A largely polar protein surface poses a chemical problem: its amides and charges are already well served by water, so a binder must replace those hydrogen bonds while finding what nonpolar surface it can cover. Here that surface is a helical face and adjoining loop of dynein light chain Tctex-type 1, from Spirurina, and the binder is an antibody Fv. All structures and binding outcomes below are computed predictions, and none comes from an assay.

Target sequence: MMSDTYPVENSASHLVPLSQEVQTISKEALDNIIGNSPYWHVTTNQWSQQAVETITTNLVKLNKPYKYIVTCVIMQTNTGAGLSVSSTCYWDKATDLSFTVRWENKAVVTIVNVFAVAI

Starting design: VH: EVQLVESGGGLVQPGGSLRLSCAASGFSFSLYIMSWVRQAPGKGLEWVSLIWVGGTAYYADSVKGRFIISRDNSKNTLYLQMNSLRAEDTAVYYCARINKKINSLVWGQGTTVTVSS VL: DIQLTQSPSFLSASVGDRVTITCRASQGIDDFLAWYQQKPGKAPKLLIYGASNLHSGVPSRFSGSGSGTEFKLTISSLQPEDFATYYCQQGYDQTRWTFGQGTRLEIK

Predicted starting complex, target first:
Amino acid sequence: MMSDTYPVENSASHLVPLSQEVQTISKEALDNIIGNSPYWHVTTNQWSQQAVETITTNLVKLNKPYKYIVTCVIMQTNTGAGLSVSSTCYWDKATDLSFTVRWENKAVVTIVNVFAVAI
Amino acid sequence: EVQLVESGGGLVQPGGSLRLSCAASGFSFSLYIMSWVRQAPGKGLEWVSLIWVGGTAYYADSVKGRFIISRDNSKNTLYLQMNSLRAEDTAVYYCARINKKINSLVWGQGTTVTVSS
Amino acid sequence: DIQLTQSPSFLSASVGDRVTITCRASQGIDDFLAWYQQKPGKAPKLLIYGASNLHSGVPSRFSGSGSGTEFKLTISSLQPEDFATYYCQQGYDQTRWTFGQGTRLEIK
Repeated sequence: MMSDTYPVENSASHLVPLSQEVQTISKEALDNIIGNSPYWHVTTNQWSQQAVETITTNLVKLNKPYKYIVTCVIMQTNTGAGLSVSSTCYWDKATDLSFTVRWENKAVVTIVNVFAVAI
Repeated sequence: EVQLVESGGGLVQPGGSLRLSCAASGFSFSLYIMSWVRQAPGKGLEWVSLIWVGGTAYYADSVKGRFIISRDNSKNTLYLQMNSLRAEDTAVYYCARINKKINSLVWGQGTTVTVSS
Repeated sequence: DIQLTQSPSFLSASVGDRVTITCRASQGIDDFLAWYQQKPGKAPKLLIYGASNLHSGVPSRFSGSGSGTEFKLTISSLQPEDFATYYCQQGYDQTRWTFGQGTRLEIK
């Protein structure tokens, strides 16, 4: 997955690329929602639901001029099943962005996709 | 640094209601599962309730149907609405942050609830 | 519900002693066990997480072991400040977190 890289001034305090914000927000949310938990079939839907809601809410708090679409796929490891996830979009390639975040613990692999559609 | 400051405890009659608050600071409150744990005088720790980041809540059987946990992420505040209080609800009530990476709790200082005629 | 049973419920020991507290779970909980120390009038303080990992700032005389259904907290050389009540807690069940009944450790 390739994301656009925006110019950054030589001051580390002014600019954080959206790609880094997405990564940070997504991983922190998954750390706190799933963390080092065993697989629980009953709660997996709750995990994905809370992840997409939390990530979206925190992306909106960035006050950047985007609409966001967030998806979350959670798959149990150790089942012998492979996981392949792809995504694409047809929109304004110059302004619209997409990101994929992979997260895992011993029990699950989680893929978050974030699409940022410029307003 | 993480701080959890409970308030709203006090003396209340059986059958009454009380609302506890927990002001959180020093962390991204909206990203964490939060919990209430209580300790009756001279007794052990008893888990009361937890609330997930999206608002889904779970309760101990002893309080189910009487207590309501809630959160206001814009105010970094956790709440416990306690209704139909009984003498056995007398305890110190601790606010706690759940750390799912290590499956443990970070504790507040507690607020005392006394249910007595 | 996952029940945690601590033994002993009460322990009397001298400074310098090696003490061990056991926590048994009613079902397998892998390594999802934490140990807390609580002094009178204070909130509990995390000692050990993940059954055996020492929490930051906790003296190295504390150690934890076990997995599955049986866990132990060990204090290798008891100090005056270690007289307190100790609780185990399971974090395996994602909908409710339960505690052992506690072990009170007092000076002999």

Numbering runs sequentially along each chain rather than following an antibody scheme. Binder residues are marked VH or VL, and unmarked residues belong to the target. Initially, CDR-H1 lies near E28 and N32, CDR-H2 meets Q46 to Q50, CDR-H3 reaches from D31 into the loop at N36, and VL covers the region around P38. Each variant is compared with the baseline, the best design so far.

## VL Y92T

The predicted verdict on VL Y92T is reduced binding. The tyrosine in CDR-L3 rests against P38 and W40, both good partners for an aromatic ring. Threonine is probably too short to cover them, though the variant cannot be placed reliably enough to tell. The starting design remains the baseline.

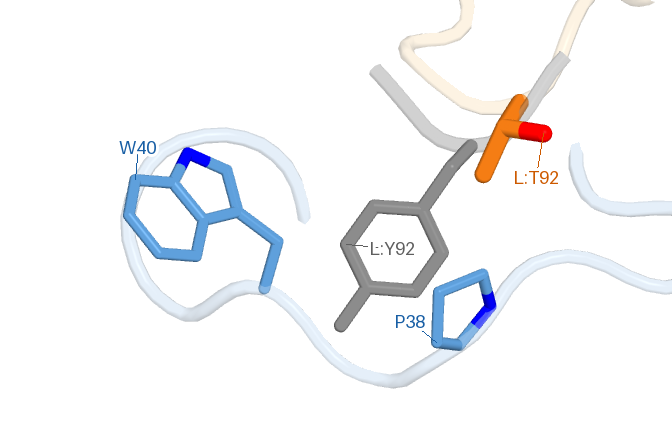
VL Y92T beside P38 and W40, with the old side chain in gray, the new one in orange and target residues in blue. These views use one predicted model apiece and draw its polar contacts as dashes; the description keeps to bonds found in a majority of the models.

## VH I33H

If VH I33H is made, binding is likely to be better. The CDR-H1 isoleucine only grazes the target's N32 and I33, whereas histidine packs against I33 and hydrogen-bonds to its backbone. Satisfying that polar group plausibly outweighs the packing lost by VH W52 on I33 and W47, and by VL Q94 on W40. This variant becomes the baseline.

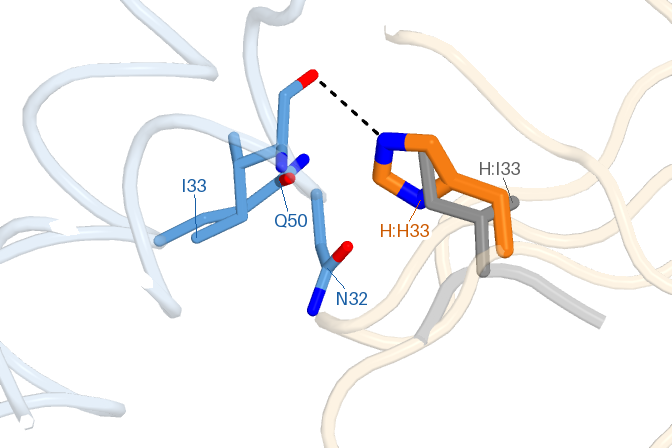
VH I33H with the target's N32, I33 and Q50.

## VH K101H and N103V

When VH K101H and VH N103V are applied together in CDR-H3, the predicted interaction weakens. Histidine trades the lysine's salt bridge with D31 for a hydrogen bond to N36, and valine cannot keep the asparagine's bond to the N36 backbone. VH K100 also loses contacts, although VL Q94 gains hydrogen bonds. Either mutation could be responsible, and neither is kept.

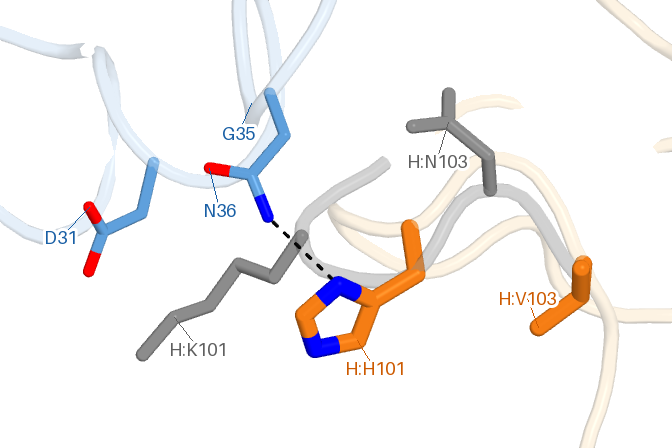
VH K101H and N103V near D31, G35 and N36.

## VH L31H

When VH L31H is introduced, the modelled complex is about as tight as before. Leucine lies against E28, while histidine instead packs on T54 and N58 and hydrogen-bonds to N58. This looks like an even exchange of one patch for another, and the baseline keeps leucine.

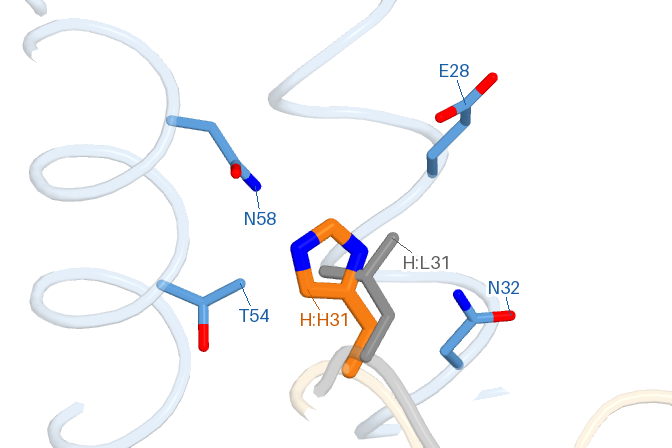
VH L31H among E28, N32, T54 and N58.

## VH N103Y

Changing VH N103 to tyrosine is expected to loosen the binder's hold. The hydrogen bond to the N36 backbone survives, the ring adds packing on N36, and neighboring residues gain hydrogen bonds, although VH K100 leaves N32. These contacts do not readily explain the decline. Asparagine stays.

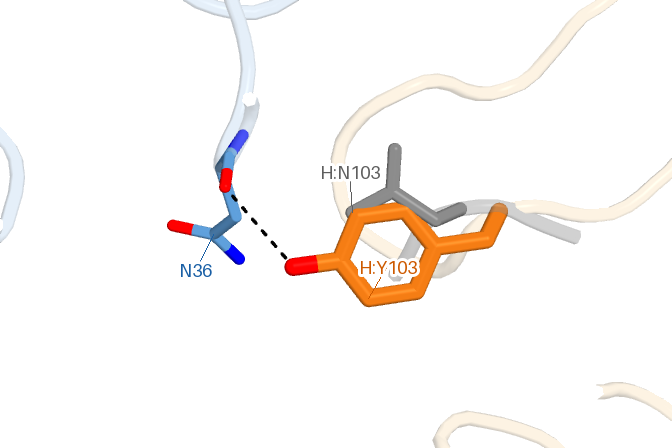
VH N103Y next to N36.

## VH W52Q

For VH W52Q, the computed verdict is essentially unchanged binding. The CDR-H2 tryptophan covers T43, Q46 and Q50, and glutamine replaces that packing with a hydrogen bond to Q50, while CDR-H1 picks up contacts. A polar partner may serve this amide-rich patch as well as a large ring does. The baseline is retained.

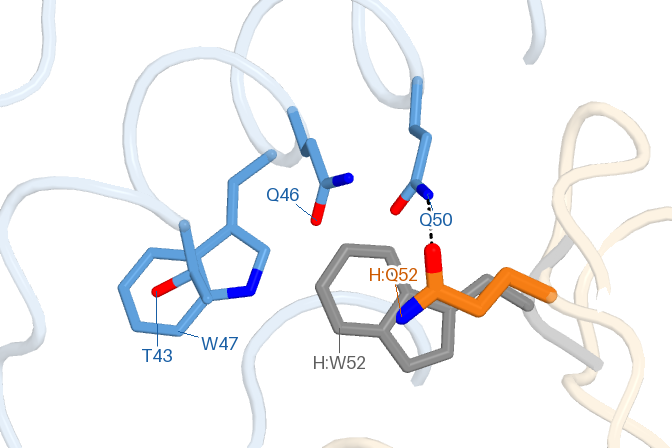
VH W52Q facing T43, Q46, W47 and Q50.

## VH N103I

If VH N103I is made, predicted binding is far poorer. Isoleucine has no polar side-chain group to offer the N36 backbone, and the variant has no trustworthy bound arrangement to inspect. Since tyrosine keeps that hydrogen bond and still fares worse, asparagine's small size may matter alongside its polarity. The mutation is dropped.

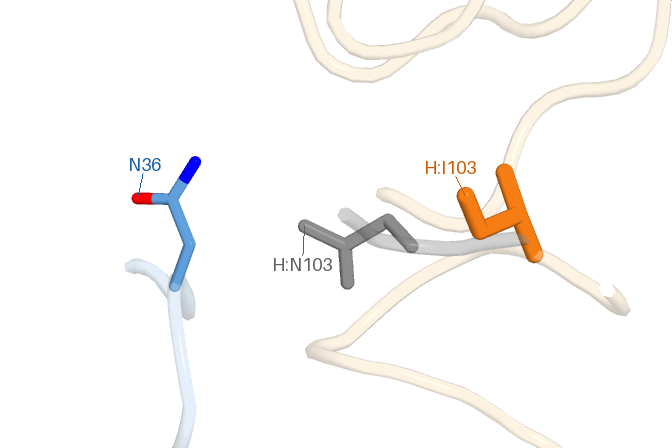
VH N103I near N36, with the variant laid onto the baseline's pose.

## VL D93S

When VL D93S is applied, binding should persist much as it is. The aspartate leans on W40, and serine makes no lasting contact. CDR-H1 gains some contacts as VL F32 and VL Y92 lose some. The aspartate seems to contribute little, but it stays in the baseline.

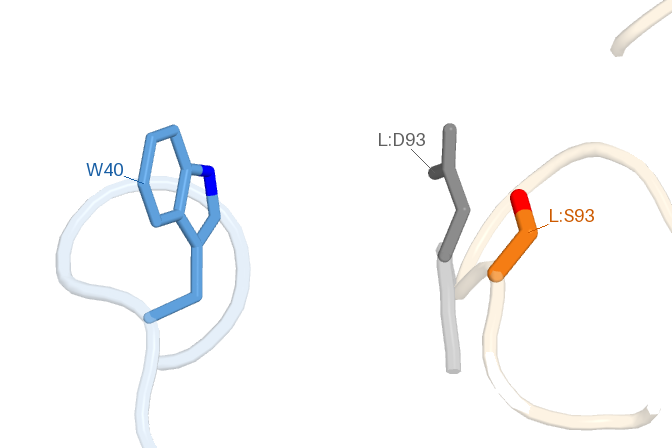
VL D93S beside W40.

## VH L31F

When VH L31F is introduced, the modelled complex is tighter. Phenylalanine keeps leucine's contact with E28 and also reaches T54 and N58, while VH Y32 gains a hydrogen bond to N32. Leucine and histidine each cover only one side of this patch, so spanning it may be the advantage. The mutation joins VH I33H in the baseline.

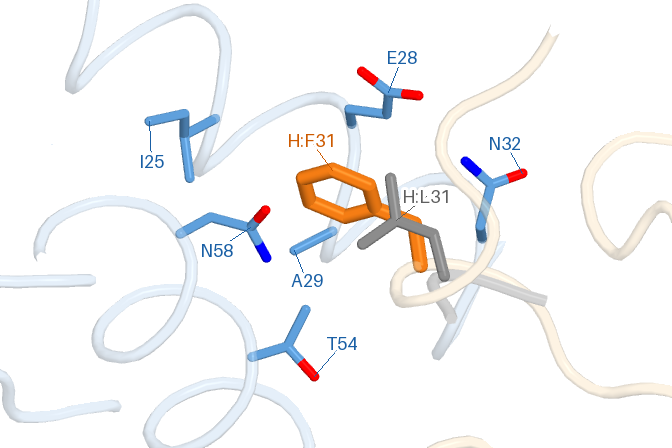
VH L31F among I25, E28, A29, N32, T54 and N58.

## VH S30N and G54M

Combining VH S30N with VH G54M is predicted to tighten the hold. The serine only brushes T54, N58 and K61, whereas asparagine hydrogen-bonds to N58. In CDR-H2, the glycine hardly meets Q50, whereas methionine packs along Q50 and E53 and bonds to Q50 through its backbone.

Nearby, VH W52 and VH V53 gain packing and VH Y58 bonds to Q46, while VH Y32 and VH T56 lose hydrogen bonds. This comparison cannot divide the credit between the mutations, and both are carried forward.

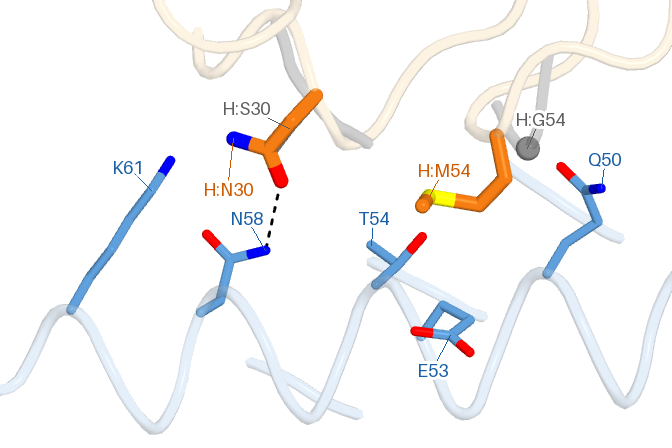
VH S30N and G54M along Q50, E53, T54, N58 and K61.

## VH V53L

The predicted verdict on VH V53L is sharply reduced binding. Both side chains pack against I33 and Q50, but with leucine the backbone hydrogen bonds from VH positions 53 and 54 to Q50 disappear. VH F31 also loses I25, and VH H33 loses its packing on I33. The longer side chain probably pushes the loops out of their close fit, so valine stays.

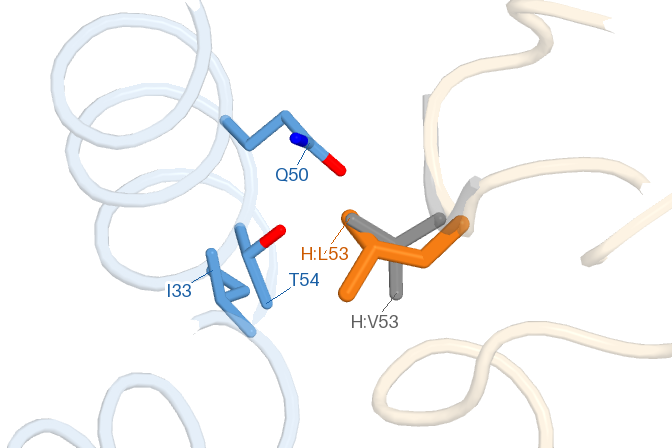
VH V53L against I33, Q50 and T54.

## VH F31W

If VH F31W is made, binding is likely to be much poorer. In the current baseline, phenylalanine touches I25, E28, A29, T54 and N58, and tryptophan keeps all but T54. So small a change in contacts hardly accounts for the drop, though the larger ring may fit awkwardly between the helices. Phenylalanine is retained.

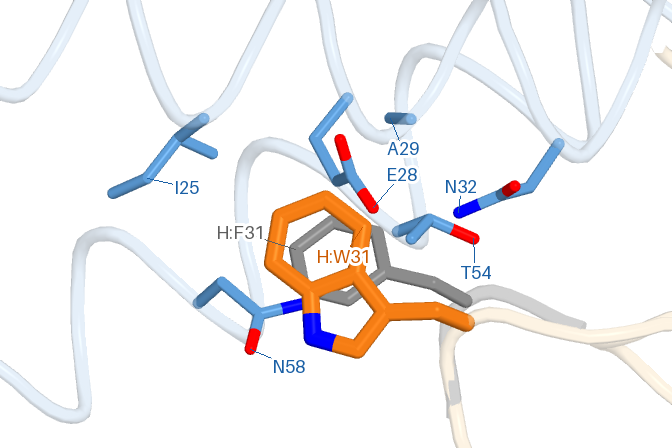
VH F31W among I25, E28, A29, N32, T54 and N58.

## VH M54L

When VH M54L is applied, the modelled interaction holds about steady. Leucine reproduces methionine's packing on Q50 and E53 and its backbone bond to Q50. Nothing here seems to need the sulfur, and the baseline is unchanged.

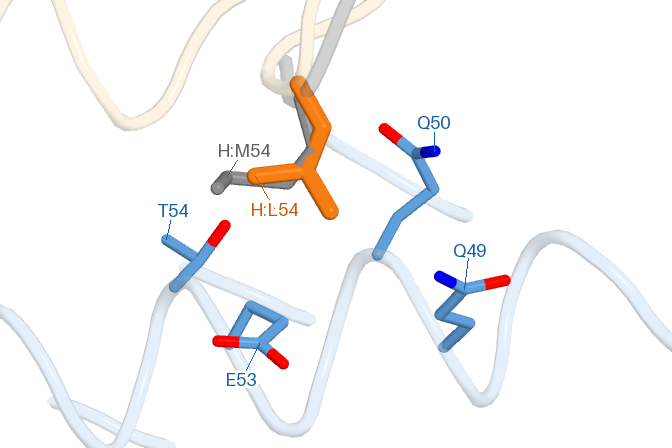
VH M54L beside Q49, Q50, E53 and T54.

## VH K100H

When VH K100H is introduced, the predicted complex is far weaker. Lysine packs against N32 and I34 and hydrogen-bonds to S37. Histidine loses these contacts, though it keeps the main-chain bond with N36 and adds one to the I33 backbone. The bonds from VH N103 to N36 and VH Y58 to Q46 also go. A short, rigid ring apparently cannot replace a flexible chain with a charged tip, and lysine stays.

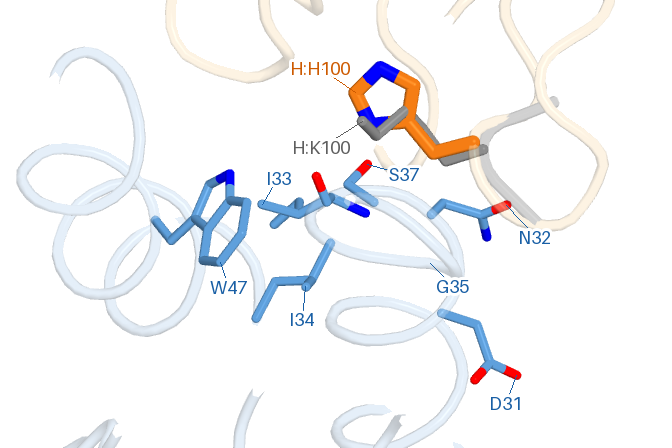
VH K100H beside the stretch from D31 to G35, with S37 and W47.

## VH M54N

Changing VH M54 to asparagine leaves the predicted hold neither clearly tighter nor looser. Packing on Q50 remains, but the E53 contact and backbone bond go, as do the contacts of VH W52 with W47 and VH Y58 with Q46. With leucine also tolerated, methionine's particular contacts appear dispensable. The baseline stands.

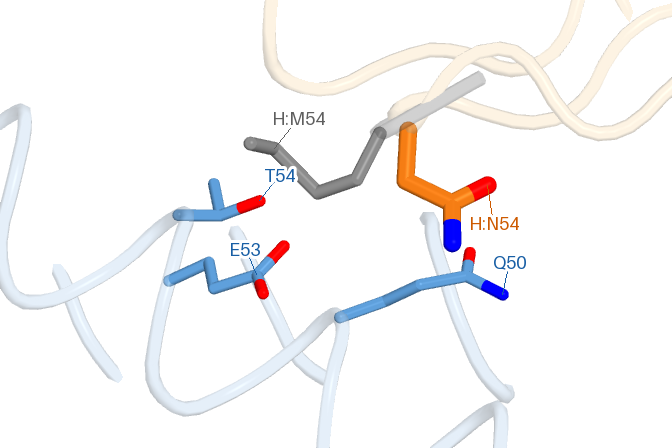
VH M54N near Q50, E53 and T54.

## VH Y32T and G55P

The computed verdict on VH Y32T with VH G55P is greatly reduced binding. Threonine only skims N32, where tyrosine packs, and proline loses glycine's faint contact with Q50. VH V53 shifts from I33 and Q50 to T54, while CDR-H1 gains contacts with E28 and N32. Proline may distort CDR-H2, or the missing ring may matter, but the pair cannot be separated. Neither is kept.

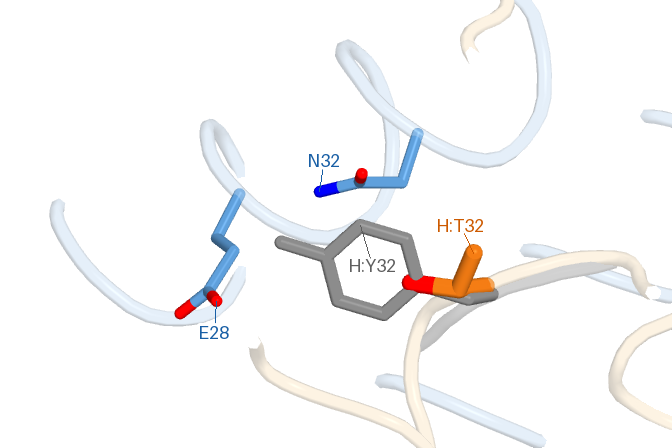
VH Y32T with E28 and N32.

## What the target wants

The best design carries VH S30N, L31F, I33H and G54M. It is predicted to bind far better than the starting design, with a confidently modelled interface.

Final design: VH: EVQLVESGGGLVQPGGSLRLSCAASGFSFNFYHMSWVRQAPGKGLEWVSLIWVMGTAYYADSVKGRFIISRDNSKNTLYLQMNSLRAEDTAVYYCARINKKINSLVWGQGTTVTVSS VL: DIQLTQSPSFLSASVGDRVTITCRASQGIDDFLAWYQQKPGKAPKLLIYGASNLHSGVPSRFSGSGSGTEFKLTISSLQPEDFATYYCQQGYDQTRWTFGQGTRLEIK

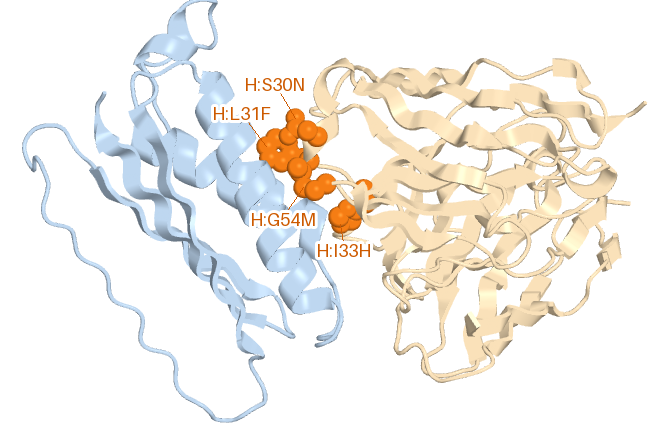
The whole final complex, with the target in pale blue, the binder in pale orange and side chains that differ from the start as orange spheres.

On the helices, the predictions favor a close fit: phenylalanine at VH 31 spanning E28, T54 and N58, histidine at VH 33 bonding to the target's I33 backbone, and compact valine at VH 53 against I33 and Q50. Asparagine at VH 30, facing N58, is favored together with a side chain at VH 54, where methionine, leucine and asparagine perform similarly.

Around the target's loop, they favor lysine at VH 100, small polar asparagine at VH 103 and, less certainly, tyrosine at VL 92 over P38. The VH K101 salt bridge to D31, VH Y32 and VH G55 are sensible to preserve, although each is changed only as part of a pair. VH 52 and VL 93 tolerate the polar replacements tried.

The predictions argue against extra bulk at closely fitted positions, such as tryptophan at VH 31 or leucine at VH 53, and against replacing the polar CDR-H3 side chains with rings or branched hydrocarbons.